Minibinder variants against a BrnT family toxin

The starting design is a helical minibinder of 94 residues that rests its fourth helix against a bacterial BrnT family toxin, with its first helix adding contacts alongside. All structures and effects on binding described here are computed estimates, untested by experiment.

Target sequence: MADFQNDEGHLEFTWDPNKATSNESKHGVSFEEASTVFRDPLARIFDNEIHSIEEPREIIIGHSTRNRLLLVCFTERGNKPHIFSARPATRRERQDYERHTWL

Starting binder sequence: NEKIRKKYIKFKKKFRKDFSKSLEMTQKEFDKLFEKTTKELYKVYLEVKKAYGVSPELEKQMKELPKNSGTFSFLTFVLMQKIMQKLFAILFNN

Backbone model:
């Protein structure tokens, strides 16, 4: 399990390194970039209970520090977000995001 | 109730402004801002609860916010944003 420090020097995230590598190959998004979405004050969070109740997956949609709108799938583990996947938002997802963020 | 909606919008604008500079803050400064913001959010929450009621889940989430002492995590910040999203839905989702 790889943990990454943010600019404060604290370990704030976890993820599976194999999933991080495959996600970057497939979607062009590193989990390091994905983690920066969690500091976006305009981000939106959705509960996603497709997986087990004991470890429900959640989705955060917001802008990375590279100014890309990303959809990041995560769960809460040990008071830290654990990232499963990240990808750019589709056009429809961007439209939904923009409709709800400014209201 | 238009007055409560205006208070929420004012809170949300301040939230965006305050936390847009979070990367330039020390952890101590971030924690202090978070604690102040939680107090402000709670005031808005109480007005929404009084006027519209709130779900048991929202009530639990609001109760959990003030319990973190010392270093706040990104999960705590996510929780604050979830609360704001639920309050928005109550106030504006008709």
């Amino acid at each position: 399990m790889a943990d990454f420090q943010n600019d404060e020097g604290h370990l704030e995230f976890t993820w599976d390194p194999n999933k991080a590598t495959s996600n970057e190959s497939k979607h062009g998004v590193s989990f390091e970039e994905a983690s920066t979405v969690f500091r976006d004050p305009l981000a939106r969070i959705f509960d996603n209970e497709i997986h087990s109740i004991e470890e429900p997956r959640e989705i955060i949609i917001g802008h990375s520090t590279r100014n890309r709108l990303l959809l990041v799938c995560f769960t809460e583990r040990g008071n830290k977000p654990h990232i499963f996947s990240a990808r750019p938002a589709t056009r429809r997802e961007r439209q939904d995001y923009e409709r709800h963020t400014w209201l | 109730n238009e007055k409560i909606r205006k208070k929420y919008i004012k809170f949300k604008k301040k939230f965006r402004k305050d936390f847009s500079k979070s990367l330039e803050m020390t952890q101590k400064e971030f924690d202090k801002l978070f604690e102040k913001t939680t107090k402000e959010l709670y005031k808005v929450y109480l007005e929404v609860k009084k006027a519209y009621g709130v779900s048991p889940e929202l009530e639990k989430q609001m109760k959990e916010l003030p319990k973190n002492s010392g270093t706040f995590s990104f999960l705590t910040f996510v929780l604050m944003q979830k609360i704001m999203q639920k309050l928005f839905a109550i106030l504006f989702n008709n």

On binder helix 4, F74, F77 and V78 gather around the target's F38, R39 and P41, while L75 lies against target E76 and N79 to P81. Binder Q81, K82 and Q85 meet the target strand at I45, and K82 forms salt bridges to target E58 and E76. Helix 1 reaches the target's R39, P41, L42 and C-terminal tail. Swaps always name binder residues, and each variant is compared with its parent, the best design up to that point.

Owing to R16->Y + E57->R + L75->F, the complex is predicted to weaken greatly. In the parent, R16 touches target L42, L75 fits against target E76 and the adjoining loop, and E57 has no steady partner. The variant cannot be placed reliably on the target, and the loss cannot be assigned to one swap.

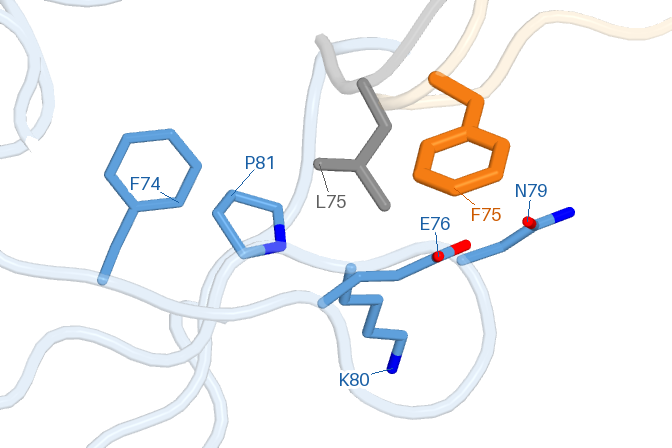
L75->F beside target E76 and N79 to P81, with the old side chain gray, the new one orange and target residues blue. Here and below, any dashes link polar atoms that lie close in one sampled model; a bond that most other predictions lack is treated as absent in the text.

The F77->I variant looks like a worse binder than the parent in the predictions. The phenylalanine lies across target R39 and P41. A shorter, branched side chain may cover them less well, though there is no dependable structure to confirm this.

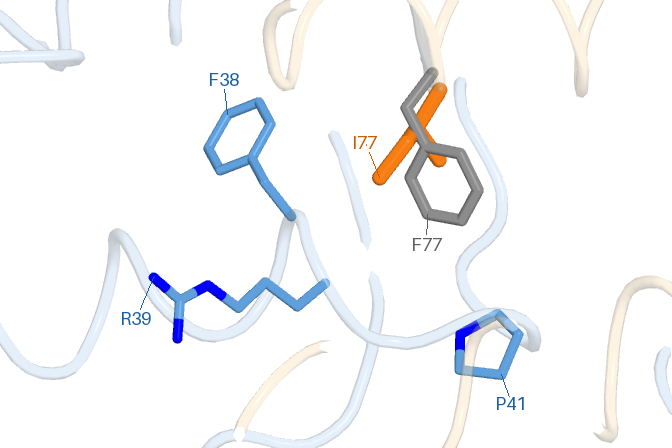
F77->I with target F38, R39 and P41.

The modeled interface after F88->E is plausibly much more stable, and this variant becomes the parent. Both side chains touch target L103. The hydrogen bond to that residue's backbone passes from binder K12 to R16, and binder F74 gains target P81. Glutamate may suit this spot near target R44 better than an oily ring, although no salt bridge appears.

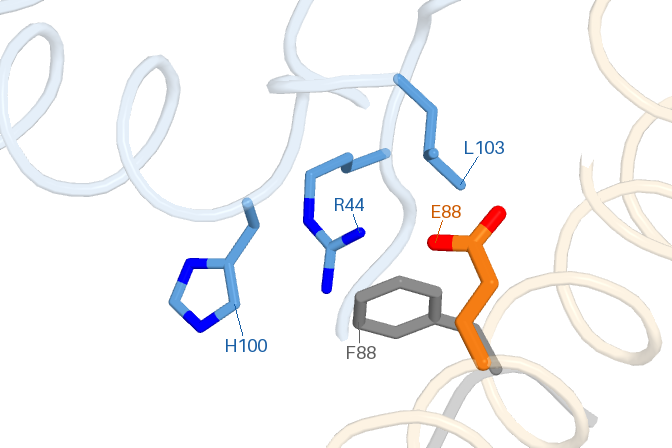
F88->E with target R44, H100 and L103.

Given F15->M, the variant is expected to fall short of the parent in binding. The ring rests on target P41, whereas methionine finds no lasting contact. Aromatic rings stack well on proline, and new contacts elsewhere apparently do not make up for losing that pairing.

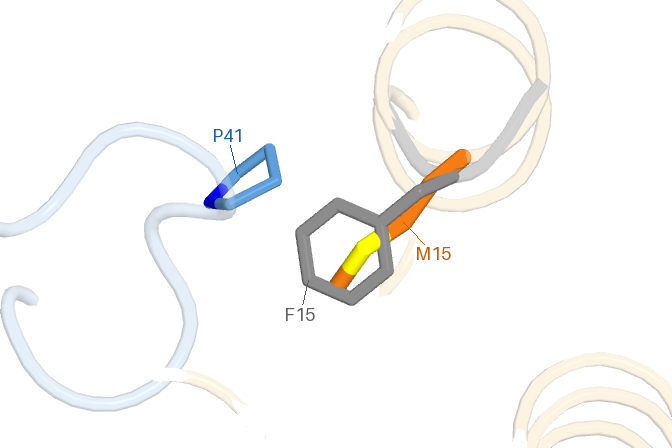
F15->M with target P41.

With L75->R + Q81->F + K82->N, the computed complex weakens sharply. The swaps put a charge where leucine meets the target's K80 loop, add bulk near target I45, and remove the lysine that pairs with target E58. Any of these could hurt, and no trustworthy binding arrangement emerges to separate them.

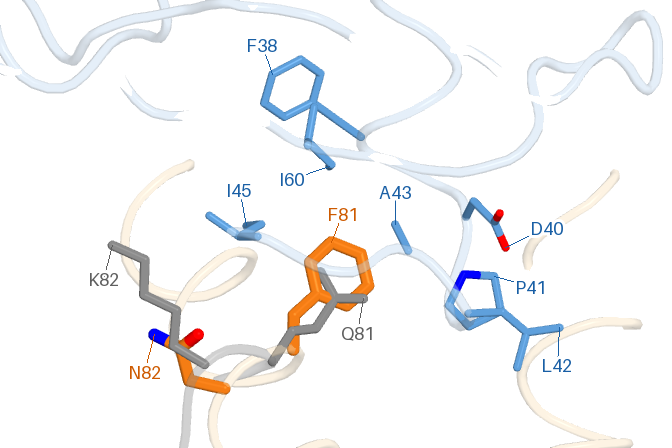
Q81->F + K82->N with target F38, D40 to A43, I45 and I60.

The T26->Y variant is predicted to be a far worse binder than the parent. Neither residue at this loop position holds a contact with the target. Binder F74 loses target P81, but that hardly explains so large a drop.

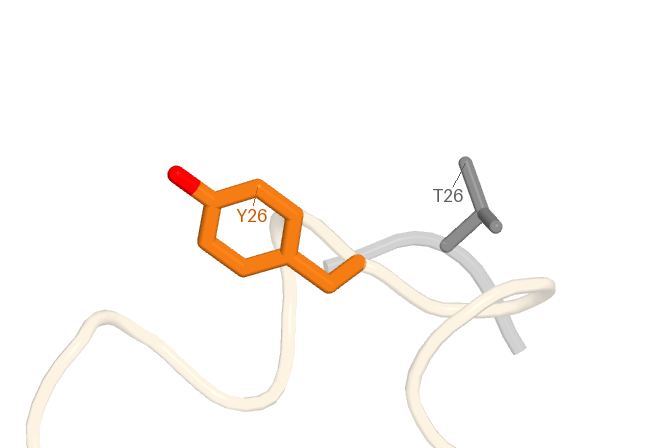
T26->Y, with the old binder overlaid on the new pose and no target residue near enough to draw.

After R16->Q + L23->F + L75->I, the modeled interface is plausibly as stable as before, and the parent stays. Glutamine keeps target L42 but loses the hydrogen bond to L103, phenylalanine adds target T65 to R39, and isoleucine retains all of leucine's partners. The swaps may each be neutral or may offset one another.

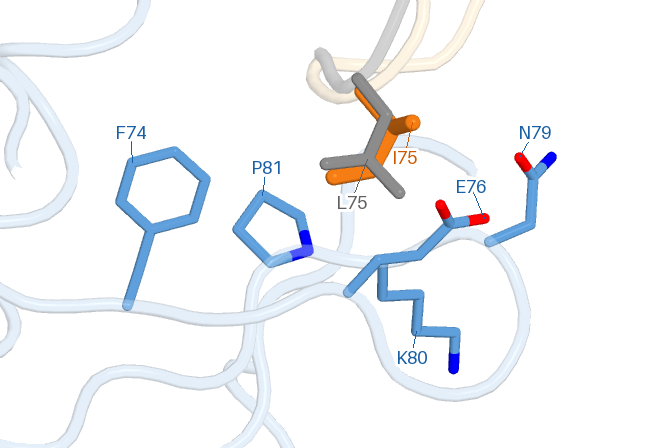
L75->I with target F74, E76 and N79 to P81.

Given F92->V, binding is expected to fall below the parent's. Near the end of helix 4, phenylalanine reaches target L103 and valine does not, which suggests that a large side chain helps hold the target's tail.

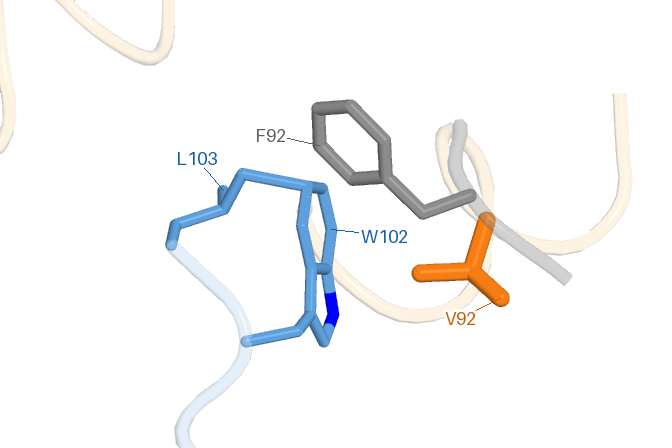
F92->V with target W102 and L103.

Owing to F74->Y + E88->M + F92->K, the predicted complex becomes much weaker. Tyrosine keeps the old ring's contacts and adds a hydrogen bond to target R39, and methionine still touches target L103. Lysine gives up L103 and only grazes target R99 and H100, while binder R16 loses its hydrogen bond to the tail. The earlier single swaps cast suspicion on positions 88 and 92, without clearing the tyrosine.

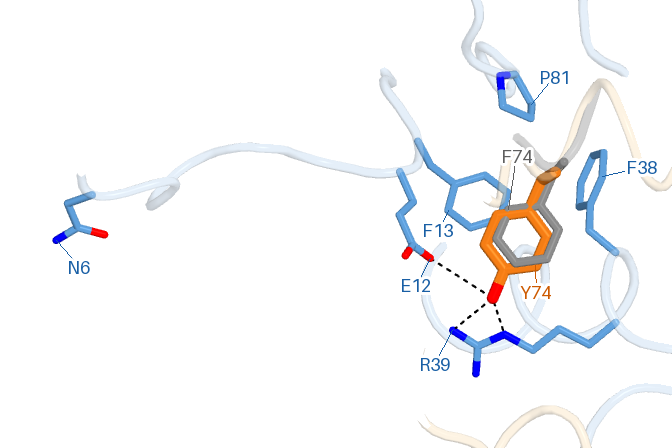
F74->Y with target E12, F13, F38, R39 and P81.

The R16->V variant looks like a better binder in the predictions and becomes the parent. Valine stays against target L42, although the hydrogen bond to target L103 goes, as does binder E88's contact with that residue. A compact hydrophobic group may match the leucine better than a long, charged one.

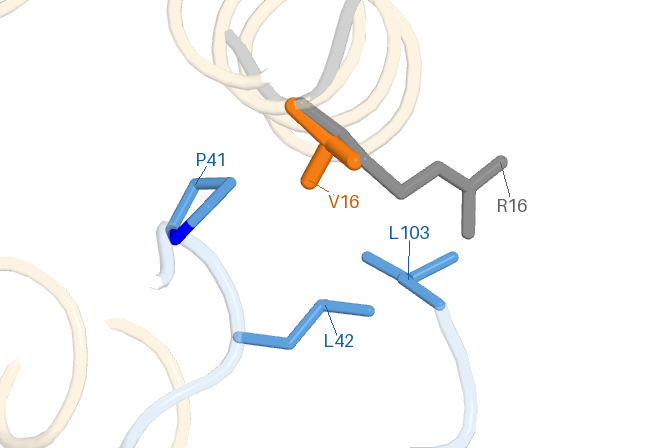
R16->V with target P41, L42 and L103.

The computed interface after E88->V is plausibly less stable. Glutamate only brushes target R44 and W102, whereas valine contacts target L103, and binder K12 regains its hydrogen bond there. These added contacts do not explain the loss, but the result fits a preference for a polar or acidic residue at position 88.

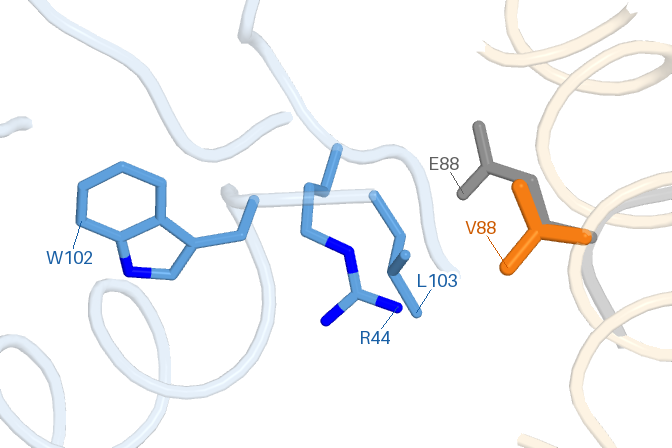
E88->V with target R44, W102 and L103.

Given L75->P, the variant is expected to bind far less well than the parent. Proline keeps target E76 and N79 but loses K80 and P81. The binder shifts, its F74 leaving target E12 and F13 for other partners and its F77 leaving target R39. Proline's short reach and constrained backbone probably disturb how helix 4 sits.

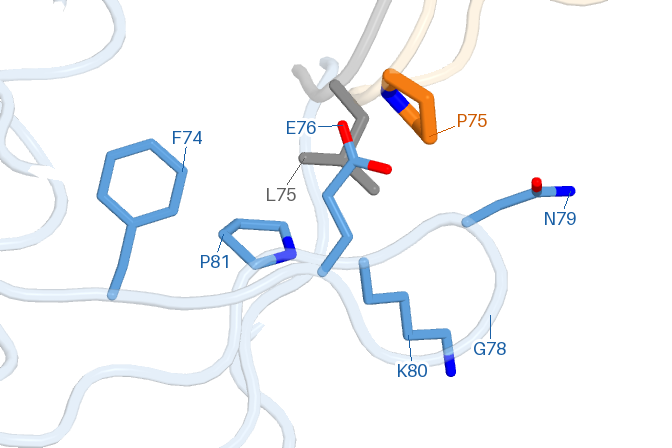
L75->P with target F74, E76 and G78 to P81.

With F30->L + F74->E + Q81->K, the complex is predicted to strengthen, and all three swaps carry forward. Glutamate forms a salt bridge with target R39, keeps F13 and P81, and trades E12 and F38 for L11. Lysine keeps target I45, adds P41 and donates hydrogen bonds to the backbone of F38 and D40. Leucine, on helix 2, just reaches target R39 from a position that had no steady contact. The new polar pairings are a likely source of the gain, but no swap is tested alone here.

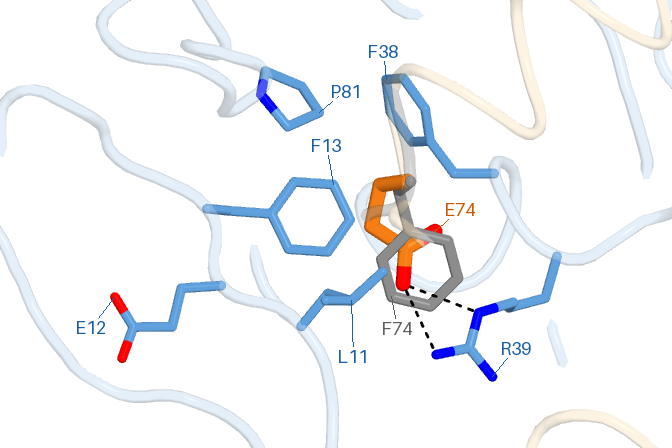
F74->E with target L11, E12, F13, F38, R39 and P81.

The Q85->I variant looks neither better nor worse than the parent in predicted binding and is not kept. Isoleucine stays against target R44 but cannot hydrogen bond to the backbone of I45. That bond may be worth little, or hydrophobic contact may compensate.

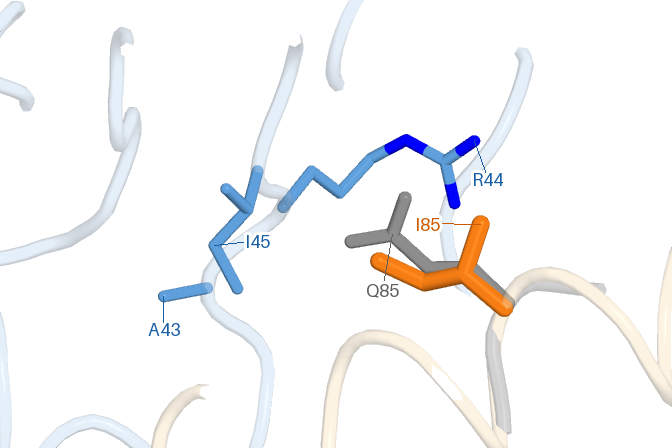
Q85->I with target A43, R44 and I45.

After K13->M, the modeled interface is plausibly about as stable, so the parent stands. The helix 1 lysine touches target L103 and methionine has no steady partner, suggesting that this contact contributes little.

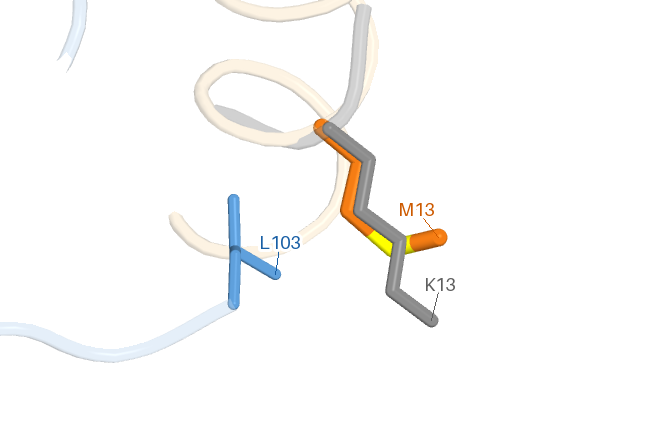
K13->M with target L103.

Given K81->L, the variant is expected to roughly equal the parent in binding, and lysine is retained. Leucine keeps target P41 and I45 without the backbone hydrogen bonds. Binder F19, L23 and L30 gain contacts, while E74 loses its packing against target R39. The lysine's hydrogen bonds therefore seem replaceable.

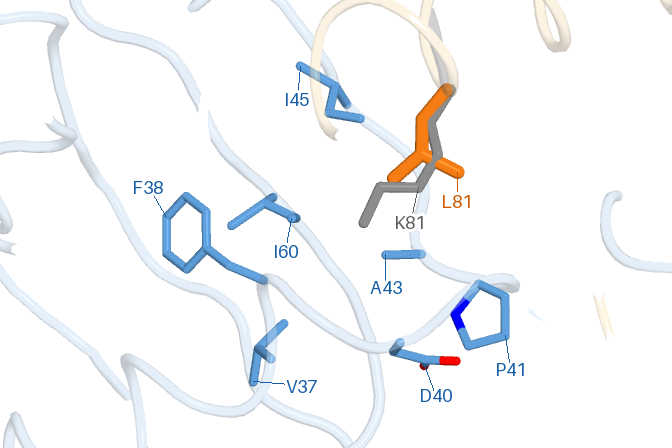
K81->L with target F38, D40, P41 and I45.

The best design overall carries R16->V + F30->L + F74->E + Q81->K + F88->E and is predicted to bind far better than the start, with a confidently modeled interface.

Final binder sequence: NEKIRKKYIKFKKKFVKDFSKSLEMTQKELDKLFEKTTKELYKVYLEVKKAYGVSPELEKQMKELPKNSGTFSELTFVLMKKIMQKLEAILFNN

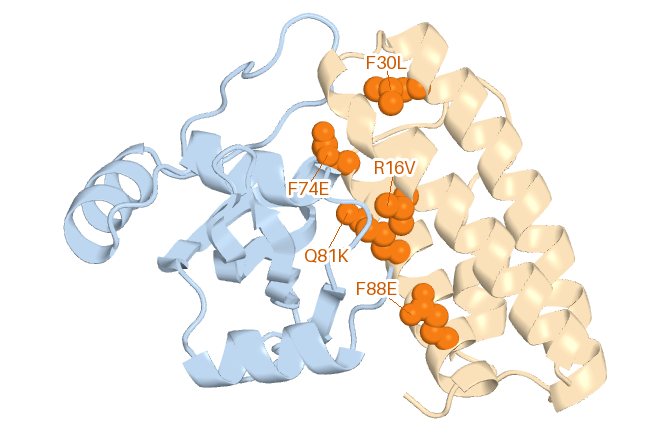
The final complex, with the target pale blue, the binder pale orange and side chains that differ from the start as orange spheres.

The predictions favor a binder that covers the target from F38 to I45 with hydrophobic side chains: aromatic rings at binder positions 15 and 77 for target P41 and R39, and a compact valine at 16 for target L42, alongside the unvaried V78. They also favor leucine, or perhaps isoleucine, at 75 against the target's N79 to P81 loop, and a large ring at 92 for its tail. Among charged residues, glutamate is preferred at binder position 88. The best design also pairs its E74 with target R39 and its K82 with target E58, though neither pairing is isolated. Binder position 81 accepts lysine or leucine, and 13 and 85 tolerate the hydrophobic swaps tried. The predictions argue against proline at 75, tyrosine at 26, hydrophobic residues at 88, and smaller replacements for the rings at 15, 77 and 92.